Q: The target is a DUF3168 domain-containing protein from Jeotgalibacillus, possibly one domain of it: MSVTGVIQNALAPVTVPTALHFYSGSATTYVIYFEVVDRPNIHTDNKLQNTLSNVQVSVYSKSNYNALVSQVKELMAEAEFLFTGGIPGYETDTGYYYYHLTYNYSMKLSD

The starting binder is a nanobody: QVQLVESGGGPVEAGGSLRLSCAASGRTSDIDLMAWFRQAPGKEREFLSVLRWKNGYTSIADSVKGRFTMSRDPAKITVYLQMNGLKPEDTAVYYCAARDIYRSRPGVGEELFDDWGQGTQVTVSS

The two are predicted to dock like this:
């Protein structure tokens, strides 16, 4: 299963639209997710390695999104994503709040 | 601010191909999306394609799907538009645009992009 498939499954309880890469619908509250691939993977050992993925989950809303952000954080933690940072903000021209959440994820390889 | 410079336009015969380039400079670490638009004389600017900068995933407008493809070179901080099967109705000024991670609108309309290039003219003769 791909890391974005894992995110899709983890976010299944979210009732607002969730979209991979782009959202072009009409909702004023939505979530976008994608894998970040502009960093090379680090190889330290060839034996029992996990595959490390860097992912972003971005929450957008024209209204208070605190509960949604908390729900996303809880769901991602339950799916074993390791939180690495977040950038909250508000765009006055559009009236949108945003929260860009970033995570690392290790796909476990059985020995 | 991101500065964008398009190149690769020019005259081409119908059925021909061109590859446009758009090099980005300045505060490029904050780029979220890059896009191509075009504007024919007397018409509104038309969305063509958009690219998620952090992973290279693209979406292409239905009107040019199958003929145009968008790509990136992350080392050169450059996006490309490969245009095949060109028709006279593709004659337009082609613009590159960028949106940073601090903008929070849905969709891919021109109003969603902060930085624009000066454009490059493509002229397709019959």
């Amino acid at each position: 299963m791909s890391v974005t498939g894992v995110i899709q499954n983890a976010l299944a309880p979210v009732t607002v639209p969730t979209a991979l890469h782009f959202y072009s619908g009409s909702a004023t509250t939505y979530v976008i997710y994608f894998e970040v691939v502009d960093r090379p993977n680090i190889h330290t050992d060839n034996k029992l390695q996990n595959t490390l993925s860097n992912v972003q989950v971005s929450v957008y809303s024209k209204s208070n999104y605190n509960a949604l952000v908390s729900q996303v954080k809880e769901l991602m933690a339950e799916a074993e994503f390791l939180f690495t940072g977040g950038i909250p903000g508000y765009e006055t021209d559009t009236g949108y709040y945003y929260y860009h959440l970033t995570y690392n994820y290790s796909m476990k390889l059985s020995d | 601010q991101v500065q964008l410079v398009e190149s690769g336009g020019g005259p081409v015969e119908a059925g021909g191909s061109l590859r446009l380039s758009c090099a980005a400079s300045g505060r490029t670490s904050d780029i979220d999306l890059m896009a191509w638009f075009r504007q024919a004389p007397g018409k509104e600017r038309e969305f063509l394609s958009v690219l998620r900068w952090k992973n290279g995933y693209t979406s292409i407008a239905d009107s040019v799907k199958g003929r145009f493809t968008m790509s990136r070179d992350p080392a050169k901080i450059t996006v490309y538009l490969q245009m095949n099967g060109l028709k006279p109705e593709d004659t337009a000024v082609y613009y590159c645009a960028a949106r940073d991670i601090y903008r929070s609108r849905p969709g891919v309309g021109e109003e969603l992009f902060d930085d624009w290039g000066q454009g490059t003219q493509v002229t397709v003769s019959s």

Where do they meet?

A: All structures and outcomes here are computed, not measured, and numbering is sequential along each chain. The binder's CDR1 and CDR2 gather around the target's loop residue Phe22, and CDR2 reaches the target's Phe34 to Val37. CDR3 lies against the target's Tyr23, Tyr30, Tyr60, Tyr96 and Tyr98, beside the acidic Glu91 and Asp93. Each trial mutates the best binder so far, called the reference.

Q: Is L33Y/K54Q predicted to let the binder engage the target more strongly?

A: No, far less strongly. In the reference, Leu33 in CDR1 touches target Phe22, while Lys54 in CDR2 rests against target Phe34 and Val36 and hydrogen-bonds to Gln56. The variant has no reliable pose, so the cause is unclear.

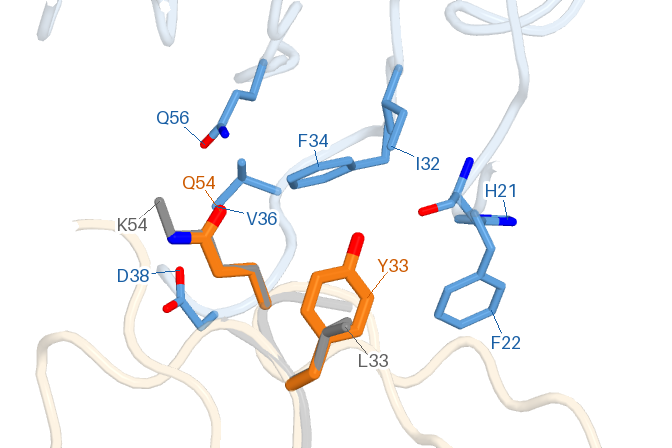
L33Y/K54Q overlaid on the reference pose near target Phe22, Phe34 and Gln56, with old side chains gray, new ones orange and target residues blue. Dashes in these pictures mark polar contacts in a single prediction; the text goes by what most predictions agree on, which may be fewer bonds.

Q: Going by the predictions, would I regret ordering I101S/Y102W?

A: Probably; predicted binding gets worse. In CDR3, Ile101's backbone bonds to target His100, and Tyr102 leans on target Tyr98. The new side chains cannot be placed confidently.

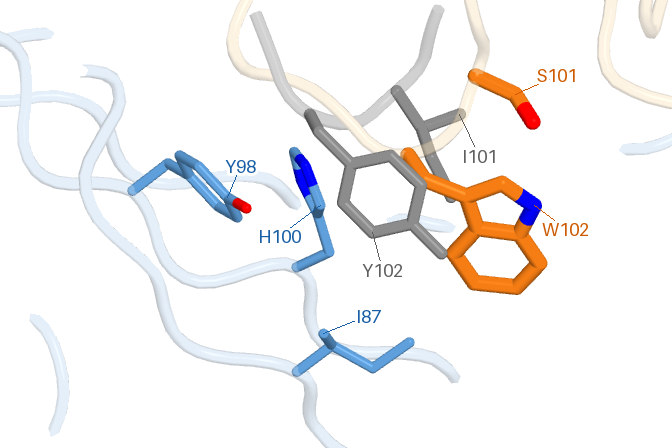
I101S/Y102W beside target Ile87, Tyr98 and His100.

Q: After R52Q/N55Y, does predicted binding go down?

A: Yes, sharply, leaving no trustworthy pose. Arg52 and Asn55 in CDR2 both hydrogen-bond to target His21, and Asn55 also to the backbone of target Glu35. A shorter glutamine and a bulky tyrosine may be unable to reproduce that network.

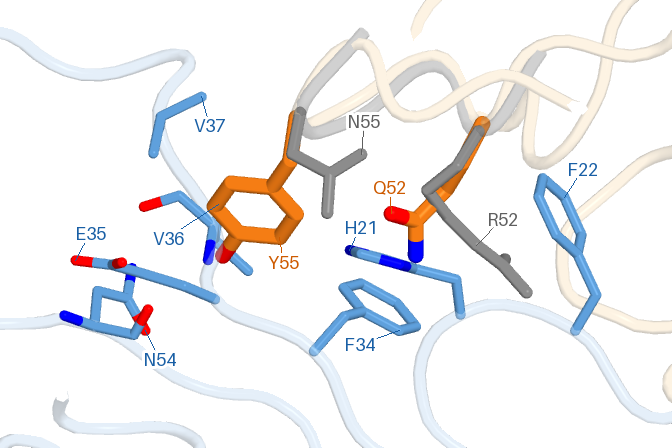
R52Q/N55Y overlaid on the reference pose near target His21, Phe22 and Glu35.

Q: Tighter or looser predicted binding after K54H/S104L?

A: Much looser, with the pose uncertain. Besides replacing Lys54, this removes CDR3's Ser104, which nestles among the target's Tyr60, Tyr96 and Tyr98. Leucine may be too large there, though histidine could also be responsible.

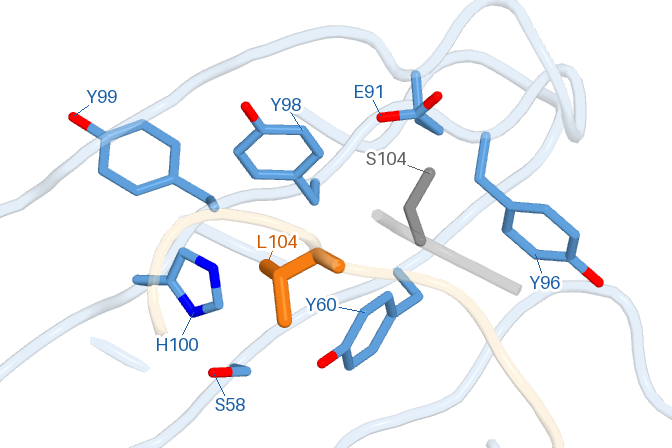
S104L among target Tyr60, Tyr96 and Tyr98.

Q: Would N55T/T58Y be a stronger or weaker candidate in the predictions?

A: Far weaker, it seems, and no dependable pose emerges. Thr58 in CDR2 only grazes target Phe22, whereas Asn55 links target His21 and Glu35, a span threonine may be too short for.

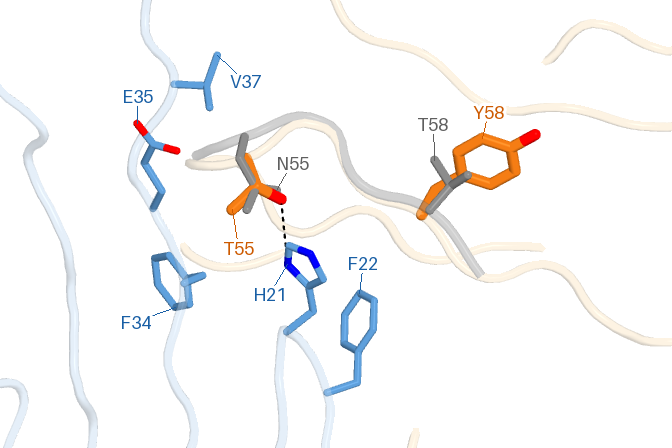
N55T/T58Y near target His21, Phe22 and Glu35.

Q: Is L33Y/S104A expected to engage the target more strongly?

A: Yes, far more strongly, and it becomes the reference. Tyr33 meets target Phe22, as leucine did. Ala104 loses serine's bond to the backbone of target Tyr96 but stays among the same tyrosines, and its own backbone bonds to target Tyr30 and Glu91. Binder Arg72 also gains a bond to target Val37's backbone. A small nonpolar side chain plausibly suits these rings, but either mutation could supply the gain.

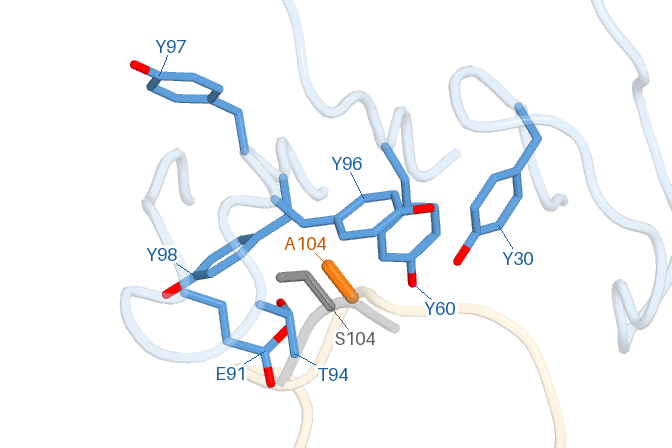
S104A with target Tyr30, Tyr60, Glu91 and Tyr96.

Q: Would the predictions make me regret ordering R103K/P106E?

A: Probably; predicted binding gets much worse. Lys103 keeps arginine's salt bridges to target Glu91 and Asp93. Pro106 lies against target Tyr23, Tyr30 and Tyr96; glutamate keeps only Tyr30 of these, turning toward Ile32 and Tyr60. Despite its new hydrogen bonds, binder Ala104 loses both of its own. Trading a rigid ring for a charge may unsettle CDR3.

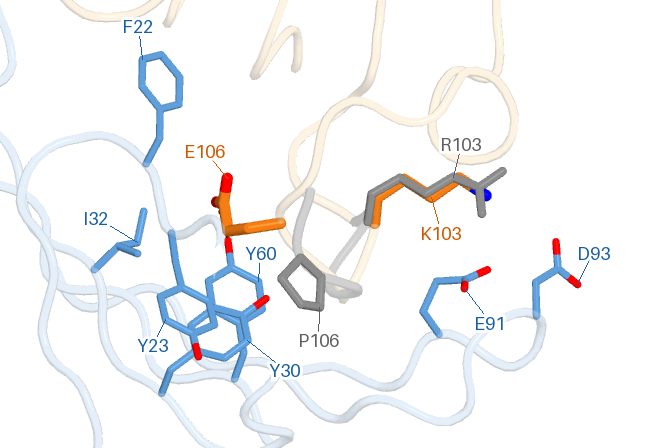
R103K/P106E with target Tyr30, Tyr60, Glu91 and Asp93.

Q: Does modelled binding fall after P106E/G107R?

A: Yes, steeply, and the pose is unresolved. Proline is again removed, along with Gly107, whose backbone pairs with that of target Tyr23. So close an approach may leave little room for arginine.

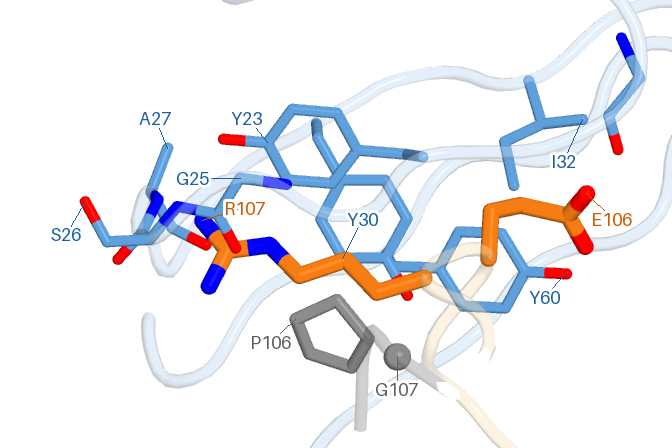
P106E/G107R overlaid on the reference pose near target Tyr23, Gly25 and Tyr30.

Q: Is R52N/Y102T predicted to bind tighter or looser?

A: Much looser. Thr102 still touches target Tyr98, but Asn52 only brushes target His21 and Phe34, losing arginine's hydrogen bond and its contact with Phe22. Binder Lys54 also lets go of target Val36 and Gln56. Arginine's reach probably matters.

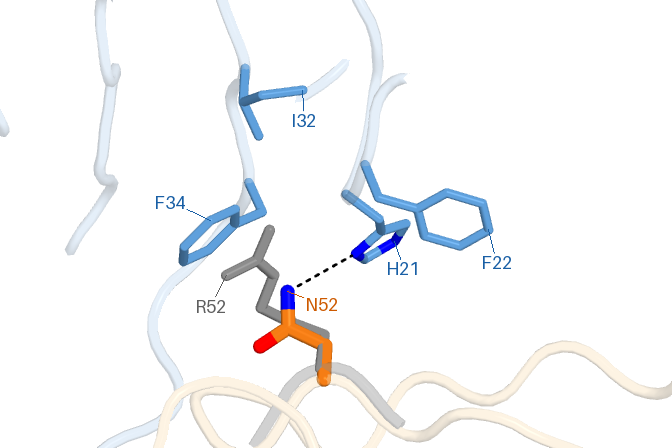
R52N near target His21, Phe22 and Phe34.

Q: Does V50L/R105G come out as a stronger or weaker candidate?

A: Stronger, the predictions suggest, and it is the new reference. Leu50 in CDR2 keeps valine's contact with target Phe22. Gly105 gives up arginine's packing against target Thr94 and Tyr96 but bonds through its backbone to target Tyr30, while binder Ala104 switches its bond from that tyrosine to Thr94. Glycine's flexibility may help CDR3 settle. Binder Tyr33 also gains a bond to target His21, as binder Arg52 leaves Phe22.

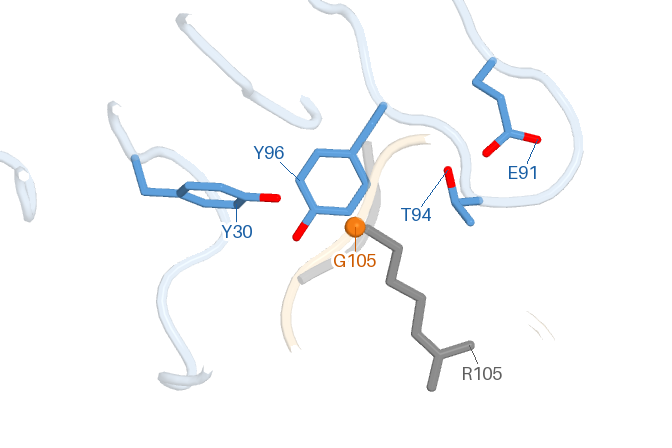
R105G with target Tyr30, Thr94 and Tyr96.

Q: Will L50V/K54Q give stronger predicted engagement?

A: Yes, stronger, so both are carried forward. Val50 still touches target Phe22, binder Arg52 returns to that ring, and binder Tyr33 loses its new bond. Gln54 drops the bond to target Gln56 but keeps the Phe34 and Val36 contacts and the backbone pairing with Val37. Tyr33 and Gln54 fared badly together in the first trial, so the altered CDR3 apparently matters, though the contacts don't show why.

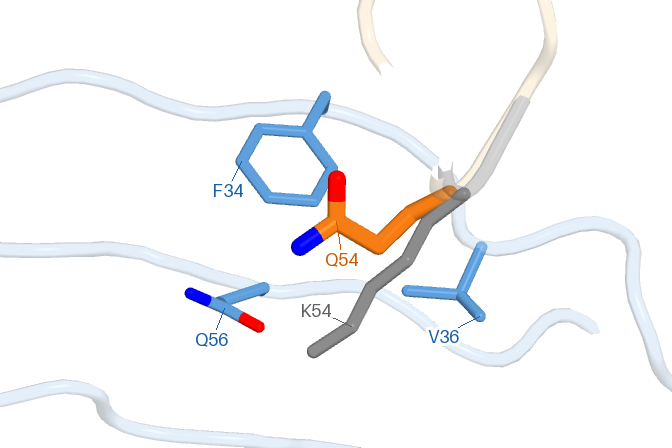
K54Q with target Phe34, Val36 and Gln56.

Q: Is A104F/G107Y an order I'd regret, on predicted binding?

A: Probably; it gets much worse. Phe104 still touches target Tyr60 and Tyr96 but loses the bond to Thr94. Tyr107 trades the backbone pairing with target Tyr23 for contacts with Phe22 and Ser24. Binder Pro106 loses its hold on all its tyrosines, suggesting that bulk pries the loop away.

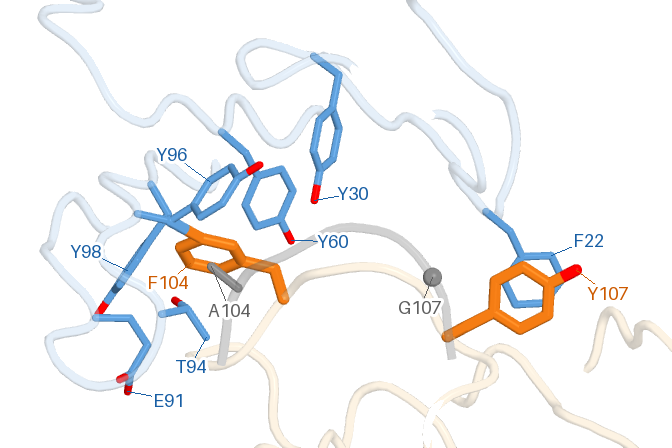
A104F/G107Y with target Phe22, Tyr60 and Tyr96.

Q: After Q54K/A104S, is computed binding going down?

A: Yes, it goes down. Lys54 regains the bond to target Gln56, and Ser104 keeps alanine's tyrosine contacts, its backbone bonding to target Glu91 instead of Thr94. These contacts don't explain the decline, but an added hydrogen bond evidently guarantees nothing.

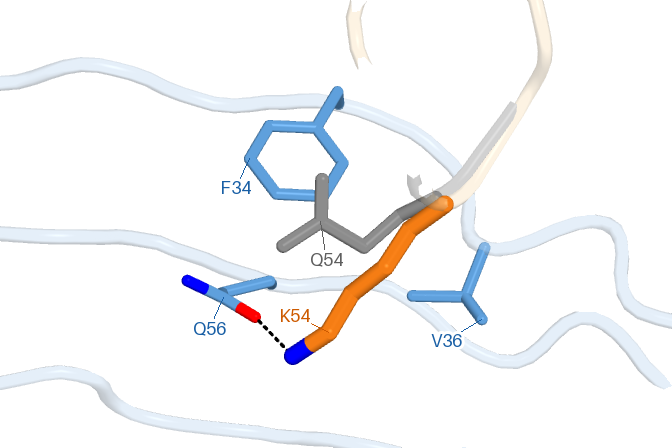
Q54K with target Phe34, Val36 and Gln56.

Q: Tighter or looser in the models after S59P/P106A?

A: Much looser. Pro59 in CDR2 touches target Phe22, as serine does. Ala106 keeps target Tyr23 and Tyr30 but loses Tyr96, and binder Ala104 loses its bond to target Thr94. Proline's shape may be needed at 106, though it could also strain the backbone at 59.

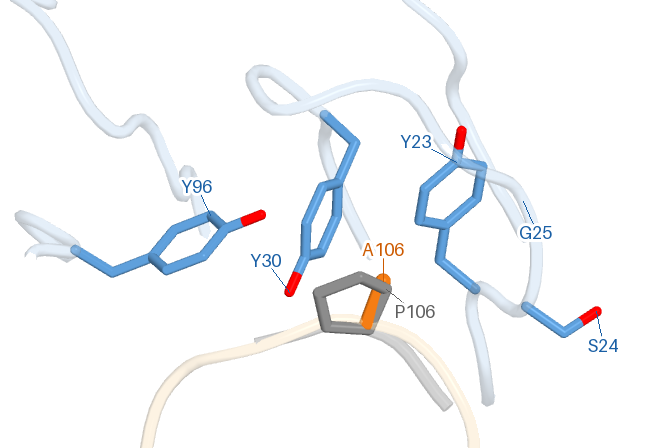
P106A with target Tyr23, Tyr30 and Tyr96.

Q: Would L51I/S59N be a stronger or weaker predicted binder?

A: Neither; it seems equivalent, so the reference stays. Ile51 in CDR2 skims target Phe22 as leucine does, and Asn59 keeps serine's contact with that ring. Binder Ile101 gains a contact with target His100, without evident benefit.

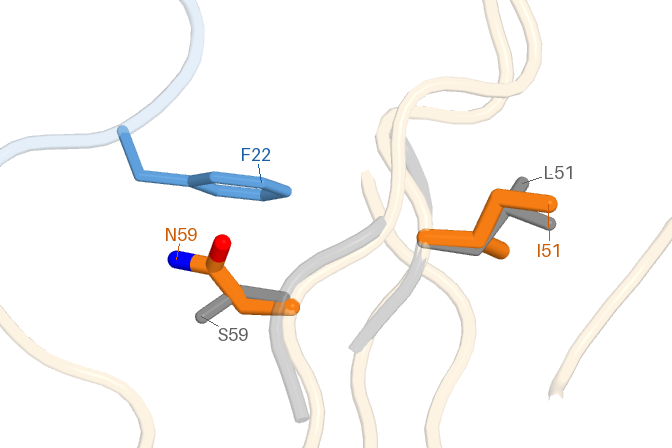
L51I/S59N beside target Phe22.

Q: Should Y57F/A104L engage the target more strongly, as modelled?

A: No, far less strongly, with no credible pose. Tyr57 in CDR2 covers target His21 and Phe22, and phenylalanine removes only its hydroxyl. Leucine crowding the target tyrosines around Ala104 seems the likelier cause, in line with the other bulky residues tried there.

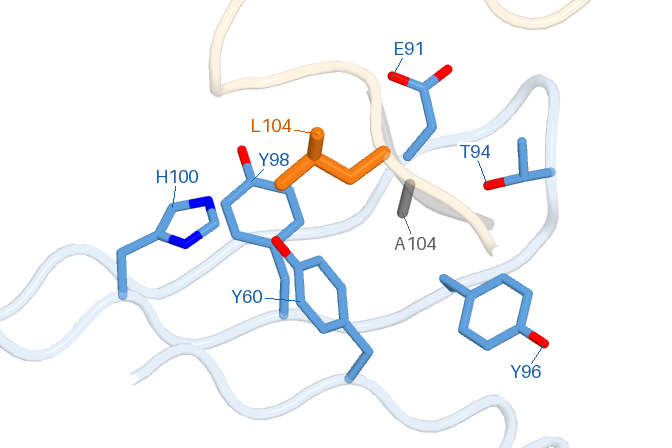
A104L among target Tyr60, Tyr96 and Tyr98.

Q: Would I regret ordering N55G/P106Q, judging by predicted binding?

A: Probably; it gets much worse, and the pose is in doubt. Glycine removes the side chain that meets target His21, Glu35 and Val37, and glutamine replaces the proline set among the target's tyrosines. Either loss could suffice.

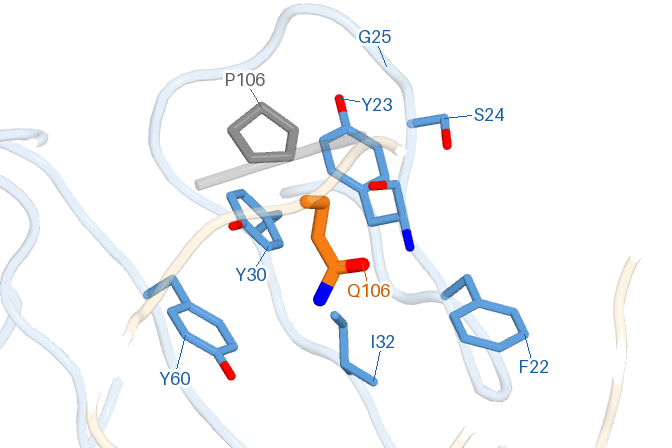
N55G/P106Q overlaid on the reference pose near target Phe22, Tyr23 and Tyr30.

Q: Which design is best overall?

A: The one carrying L33Y/K54Q/S104A/R105G, predicted to bind far better than the start, with a confidently modelled interface: QVQLVESGGGPVEAGGSLRLSCAASGRTSDIDYMAWFRQAPGKEREFLSVLRWQNGYTSIADSVKGRFTMSRDPAKITVYLQMNGLKPEDTAVYYCAARDIYRAGPGVGEELFDDWGQGTQVTVSS

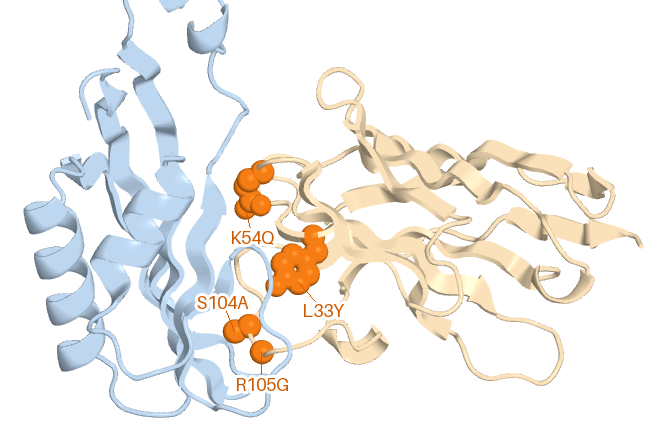
The final complex, with the target pale blue, the binder pale orange and side chains that differ from the start as orange spheres.

Q: What does this target want from a binder?

A: Mutations came in pairs, so single-position preferences are inferences. The predictions favor surrounding target Phe22 with binder Tyr33, Val50, Tyr57 and a small polar residue at 59. They favor a long Arg52 and a compact Asn55 for bonding to target His21, and, with this CDR3, Gln54 against target Phe34 and Val36.

In CDR3 they favor keeping Tyr102 against target Tyr98 and Arg103 facing target Glu91 and Asp93. Then comes a compact run of Ala104, Gly105, Pro106 and Gly107, which fits against the target's tyrosines and hydrogen-bonds through its backbone. Avoid bulk at 104 or 107, and avoid replacing Arg52, Asn55 or Pro106: every variant that did so is predicted to bind far worse.